Antibody variants against a phosphoheptose isomerase

A phenylalanine in a loop near the C-terminus marked this site on phosphoheptose isomerase from Planctomycetota, offering an aromatic ring on a surface rich in acidic residues.

Target sequence: MTNDHLKDQIQHATEVVRSVLHQPKPTLGIDLDGCVDEAPGFFQILSTVWPGDVLVITFRSDRERAIADLEKHRIRFTDVVLVNSFDQKAEVIAERQVSFYIDDQPEMLRNISAKTAVMLFRNEGNFDFEDKKWMFSDRTGKLV

Starting antibody Fv: VH: QVQLQESGPGLVKPSQTLSLTCSFSGFSIGRTSNPPGWIRQPSGKGLEWLAYIDKDDTKEYNPSLKSRLTISKDTSKNQVSLKITSVTAADTAVYFCARIYKILFLYWGQGTLVTVSS VL: DIQMTQSTSSLSASVGDRVTITCRASQRITNFLAWYQQKPGKAVKLLIYYAKNLLSGVPSRFSGSGSGTDYTLTISSLQQEDFATYFCQQFYSDSYTFGQGTKLEIK

Predicted structure:
Amino acid sequence: MTNDHLKDQIQHATEVVRSVLHQPKPTLGIDLDGCVDEAPGFFQILSTVWPGDVLVITFRSDRERAIADLEKHRIRFTDVVLVNSFDQKAEVIAERQVSFYIDDQPEMLRNISAKTAVMLFRNEGNFDFEDKKWMFSDRTGKLV
Amino acid sequence: QVQLQESGPGLVKPSQTLSLTCSFSGFSIGRTSNPPGWIRQPSGKGLEWLAYIDKDDTKEYNPSLKSRLTISKDTSKNQVSLKITSVTAADTAVYFCARIYKILFLYWGQGTLVTVSS
Amino acid sequence: DIQMTQSTSSLSASVGDRVTITCRASQRITNFLAWYQQKPGKAVKLLIYYAKNLLSGVPSRFSGSGSGTDYTLTISSLQQEDFATYFCQQFYSDSYTFGQGTKLEIK
């Protein structure tokens, strides 16, 4: 291996390190009801170790109660955003540049851009463990 | 399959305490964040929410009835119970348990009739 | 408490008809509204949540609409199994009040 080849490898590694160090930290989005309240220990740990902002996006009308529930479960969060439609949830995710989003309703996920990684959280409300089927559909109001 | 089943006394005398039990199959109330709540329906009338209890034993009651209601759960029996004190004829109704999910009453029992009569 | 009013207590219709059931809230509830179906001797069924979203397995002939204080449930082509009582319910506040119900009967 020549000194010129070694210099090329060091320069490439330096450029990779600079790229990683200048990348914005990813934003995590999480749902409250059906997620945090179903698995508070998991979401507490996830929120605490997450390197970027943690955004709670929730179908609730009372922000102070939503914050109280999150604090009861010791969730670290940057902001709580209330929504009242599927479109608003997708708009917030896009506007706030959410990198990863976790929700328990699959119809919430269908309008989220491919730029956001999504995870469906299965629980006893969205999945019938006896009949082995999902309780919610991504085909709202349409014949299946 | 029936996931929720109400059990009640059928007949209760005025001024006594009405006790209701909801039994579950297919899931454990010790593991769910939202055990069932209670709703009632007087004959030919609308539905009236009564109470629910969450996994942290936090209890919510209809404010107009709160002073007479007690909700509790017994995880070893997989049951949720409701007591209504000082009953009158106005408490005659079909009583439903219904499981809450994301603040919605998603799963309902078939109901049990309780009549308050001398 | 937020009062929920279904102004029509009974509605007569024939199989194949389009029917609309209305529900009005005493204040804005911003789409925190559900629709339920009740048949005698049967468990109550959730049909629609957040004003317009159908629960899985609910036929697509059911639809929900409205906003603010005024909401509707529509059945586009009534079937024999749709004759039942329909309730709206707000879940904007912790009181969870229901409408009085609208009974859909065979004409």

All structures and binding outcomes here were computed, not measured. Residues labelled heavy or light belong to the antibody and all others to the target, with each chain numbered sequentially.

1. Heavy Y101R + light T30D + light F32K altered both chains. Heavy Tyr101 had hydrogen-bonded to Asp104 and rested against Gly125 and Phe136. Light Thr30 had touched Asn84, as had light Phe32, which also covered Phe59 to Ser61. The result was a predicted loss against the start. No reliable binding pose emerged, so the removal of aromatic packing was only a possible cause.

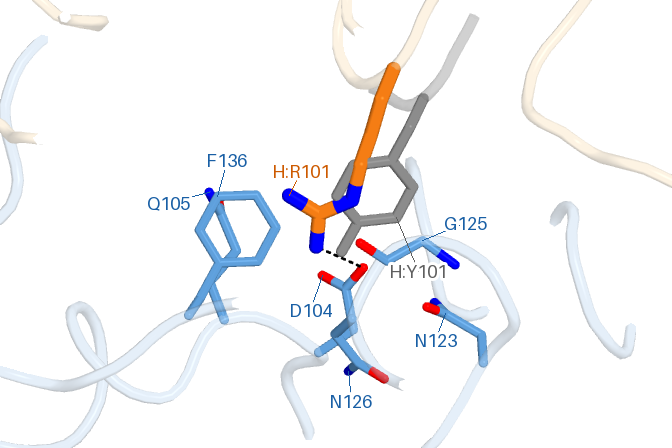
Heavy Y101R near target Asp104, Gly125 and Phe136, with the old side chain gray, the new one orange and target residues blue. Each close-up shows one of several predicted models, with close polar atoms joined by dashes; a bond that most other predictions lack is treated as absent in the text.

2. In heavy N34R + heavy K102Y + light F32W, the asparagine had grazed Glu38 and the phenylalanine had covered the Phe59 loop. Heavy Lys102 had formed salt bridges with Asp31 and Asp104 and contacted Asp33 and Gln105. The mutant was predicted to bind worse. Its placement was uncertain, though the bulkier side chains may have crowded the site.

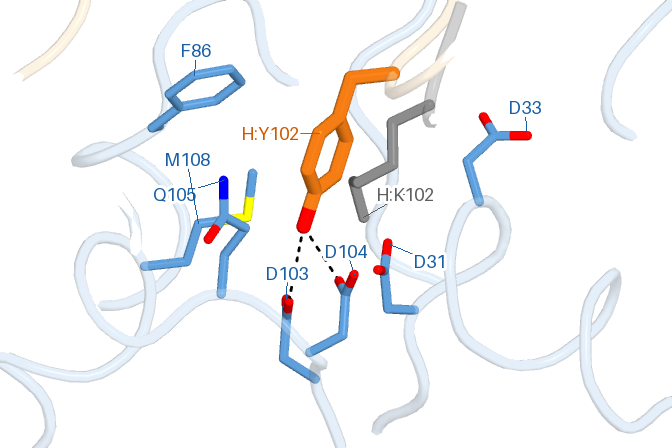
Heavy K102Y near target Asp31, Asp33 and Asp104.

3. Heavy T32L + heavy S33T + light L55Y replaced a threonine brushing Glu124, a serine hydrogen-bonded to Glu38 and a leucine lying against Phe136. The modelled interface deteriorated. The new contacts could not be trusted, but the serine and leucine may have left little room for larger groups.

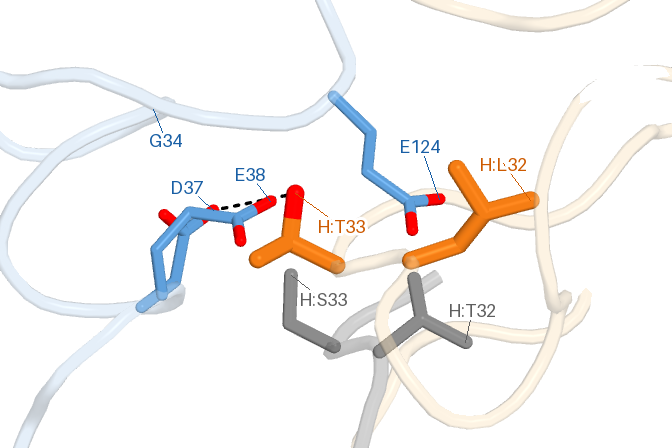
Heavy S33T + heavy T32L near target Asp37, Glu38 and Glu124.

4. Heavy Y101H + light N53K changed the tyrosine bonded to Asp104 and an asparagine resting on Phe86. A predicted loss followed, without a settled pose. Histidine might not have matched the reach of the tyrosine hydroxyl, or lysine might have suited the aromatic surface poorly.

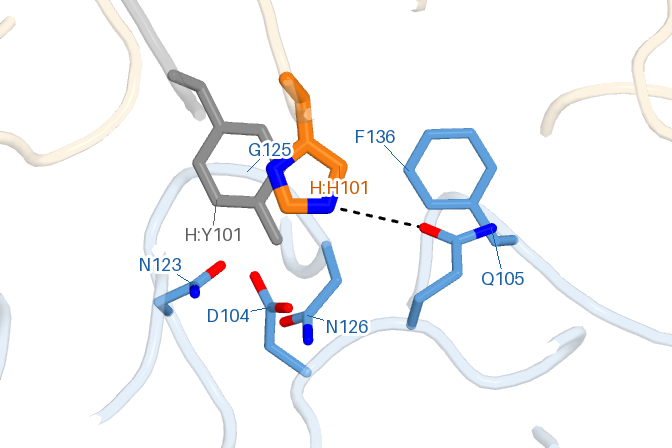
Heavy Y101H near target Asp104, Asn123 and Phe136.

5. Heavy D56W + light N31L + light N53L replaced residues that had, respectively, paired with Lys72, hydrogen-bonded to the Asn84 backbone and touched Phe86. Predicted binding worsened. The geometry stayed unresolved, but hydrophobic replacements presumably forfeited both polar interactions.

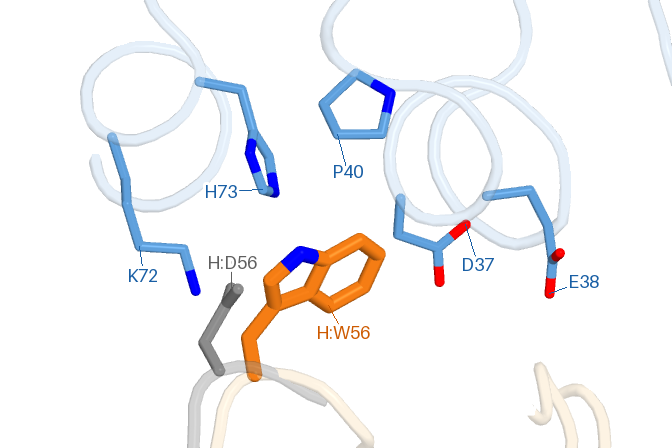
Heavy D56W near target Pro40, Lys72 and His73.

6. Heavy Y101S + heavy K102H + heavy Y107Q changed the neighbours that engaged Asp104, plus a tyrosine lying on Met135. This mutant was predicted to bind worse and could not be placed reliably. Lost tyrosine packing was a plausible contributor.

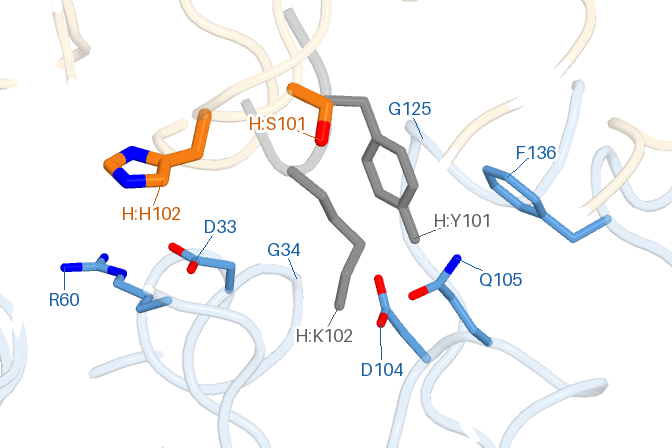
Heavy K102H + heavy Y101S, laid onto the earlier design's pose, near target Asp33, Asp104 and Phe136.

7. Heavy Y101R + light F32K + light Y92D put charges in place of rings that had met Asp104, Phe59 and Ser61, respectively. The outcome was a predicted loss. No dependable pose was found, though burying charges where rings had packed could have been costly.

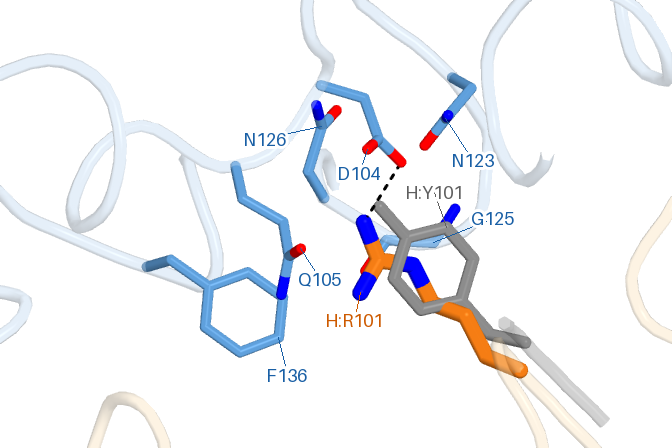
Heavy Y101R near target Asp104, Asn126 and Phe136.

8. Heavy S33G + heavy Y101R + light D94N altered the hydrogen-bond partners of Glu38 and Asp104 and the salt-bridge partner of Arg65. The modelled interface worsened and its arrangement became uncertain, perhaps because several polar anchors were disturbed together.

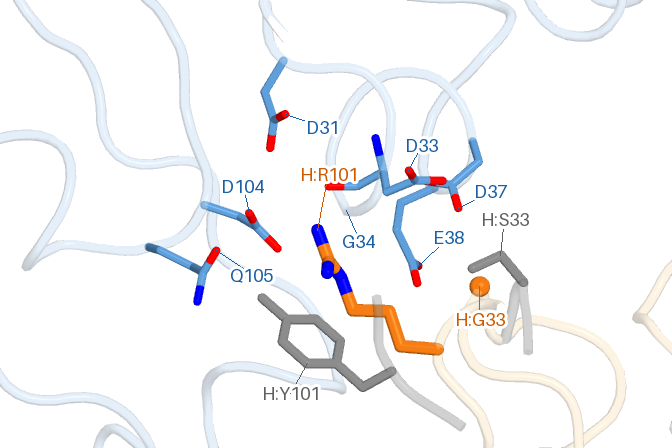
Heavy Y101R + heavy S33G, laid onto the earlier design's pose, near target Asp37, Glu38 and Asp104.

9. In light T30S + light Y49L, the threonine had touched Asn84, while the framework tyrosine had hydrogen-bonded to Glu107 and leaned on Phe136. The pair brought a predicted loss. With no trustworthy pose, poorer packing against Phe136 remained a guess.

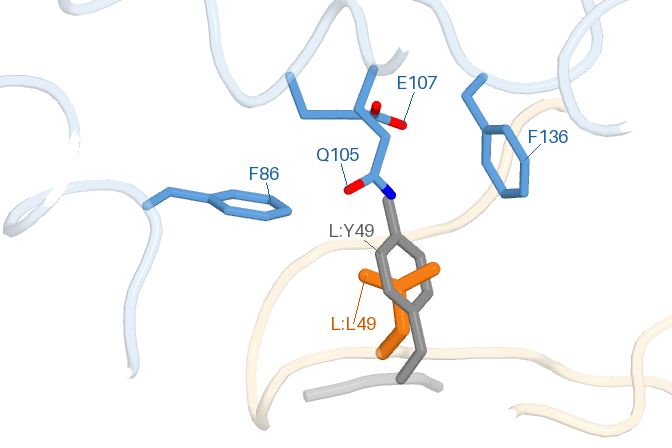
Light Y49L near target Phe86, Glu107 and Phe136.

10. Heavy T32R + heavy Y101T + light S56V changed the threonine near Glu124, the tyrosine at Asp104 and a serine whose backbone bonded to that of Met135. The mutant was predicted to bind worse, leaving the start as the best design so far. Its contacts were unclear, but threonine probably could not fill the tyrosine's space.

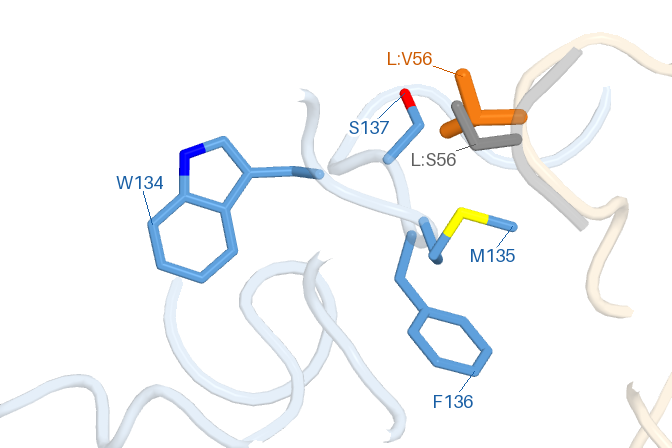
Light S56V, laid onto the earlier design's pose, near target Met135 and Phe136.

11. Heavy T58D + light T30D replaced one threonine that scarcely reached Lys72 and another resting on Asn84. This gave a predicted gain, and both changes were carried forward. Heavy Asp58 formed a salt bridge with Lys72, and the backbones of light Asp30 and heavy Ser33 bonded to Asn84 and Glu38, respectively, while light Leu54 left Gly141. The added charge pair likely helped, although neither change was tested alone.

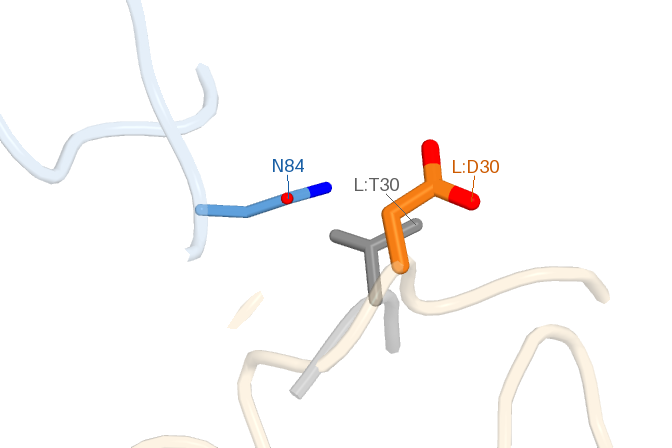
Light T30D beside target Asn84.

12. In heavy K55R + heavy I103Q + heavy L106N, only the lysine had made a steady contact, a hydrogen bond to the Asp37 backbone. The modelled interface improved over mutant 11, and all three changes were kept. Heavy Arg55 bonded to the backbones of Asp37 and Glu38 and lay against Glu38, while the other new side chains only skimmed the target. Light Tyr50 gained contact with Phe86, and heavy Lys102 lost a bond to Gln105. Arginine's broader array of hydrogen-bond donors may have contributed.

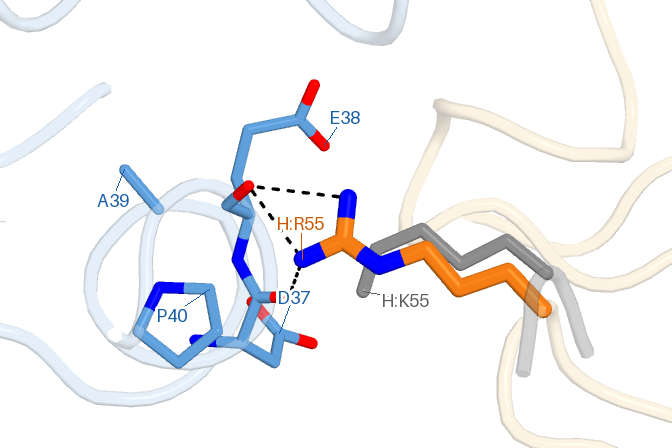
Heavy K55R near target Asp37 and Glu38.

13. Heavy P35R + heavy K102T + light F32H replaced a proline without steady contacts, the lysine bridging Asp31 and Asp104, and the ring covering the Phe59 loop. Predicted to bind better than mutant 12, it became the best design so far. Heavy Thr102 only packed against Asp33, light His32 bonded to the Phe59 backbone, and heavy Arg35 sat near the like-charged Arg60. Elsewhere, heavy Thr32 gained a hydrogen bond to Glu38, while light Asp30 and light Tyr49 lost theirs to Asn84 and Glu107. These mixed contacts did not readily explain the gain.

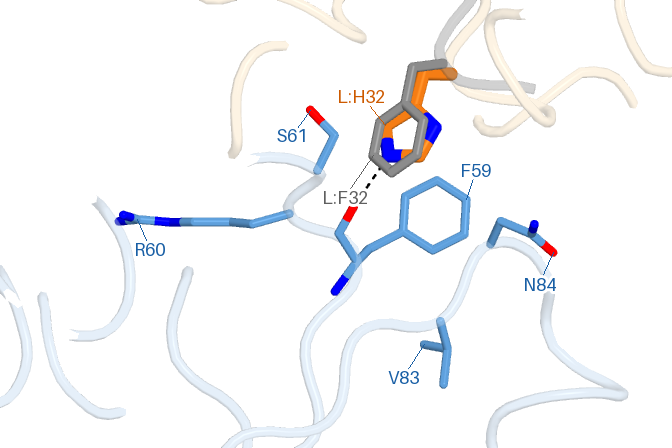
Light F32H near target Phe59, Arg60 and Asn84.

14. Heavy D58R + light N31S + light F91Y changed the aspartate paired with Lys72, the asparagine bonded to the Asn84 backbone and a phenylalanine with no lasting contact. The predicted loss against mutant 13 was large, and none was kept. No convincing pose emerged, but reversing the charge beside Lys72 plausibly turned attraction into repulsion.

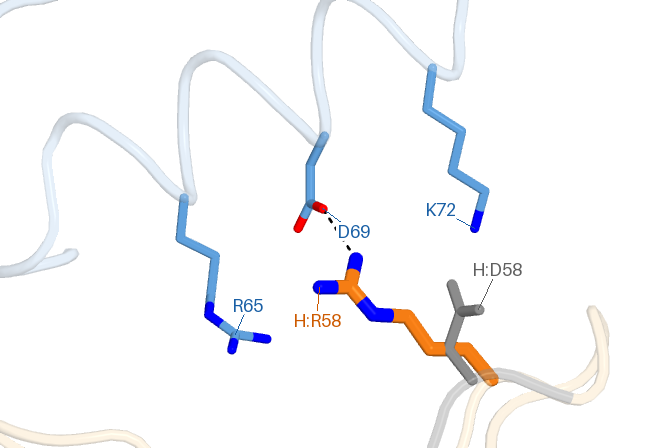
Heavy D58R near target Arg65, Asp69 and Lys72.

Mutant 13, which included the changes from mutants 11 and 12, ranked best overall. It had a confidently modelled interface and was predicted to bind far better than the start.

Final sequence: VH: QVQLQESGPGLVKPSQTLSLTCSFSGFSIGRTSNRPGWIRQPSGKGLEWLAYIDRDDDKEYNPSLKSRLTISKDTSKNQVSLKITSVTAADTAVYFCARIYTQLFNYWGQGTLVTVSS VL: DIQMTQSTSSLSASVGDRVTITCRASQRIDNHLAWYQQKPGKAVKLLIYYAKNLLSGVPSRFSGSGSGTDYTLTISSLQQEDFATYFCQQFYSDSYTFGQGTKLEIK

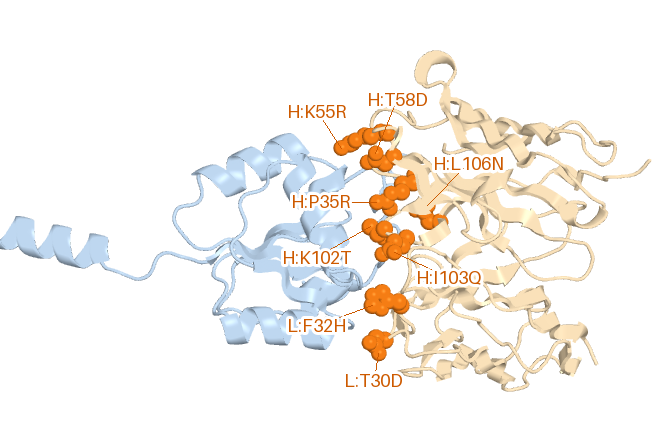
The whole final complex, with the target pale blue, the binder pale orange and side chains that differ from the start as orange spheres.

The predictions favored aromatic and aliphatic packing around Met135 and Phe136, supplied by heavy Tyr101, heavy Leu104, heavy Tyr107, light Tyr49 and light Leu55. Heavy Tyr101 also hydrogen-bonded to Asp104 and Asn123, and every mutant replacing it fared worse, though always alongside other changes.

They also favored matching charge locally: aspartates at heavy 56 and 58 for Lys72, acids at heavy 60 and light 94 for Arg65, and arginine at heavy 31 for Glu124. Target backbone was met by hydrogen-bonding residues, notably heavy Arg55, light Asn31, light His32 and light Ser56.

Heavy 102 tolerated a small threonine, whereas rings there appeared only in predicted losses, as did lysine or tryptophan at light 32. With the caution that no change was tested alone, the predictions argued against removing the tyrosines around Phe136, swapping polar anchors for hydrophobic groups, and facing Lys72 with a positive charge.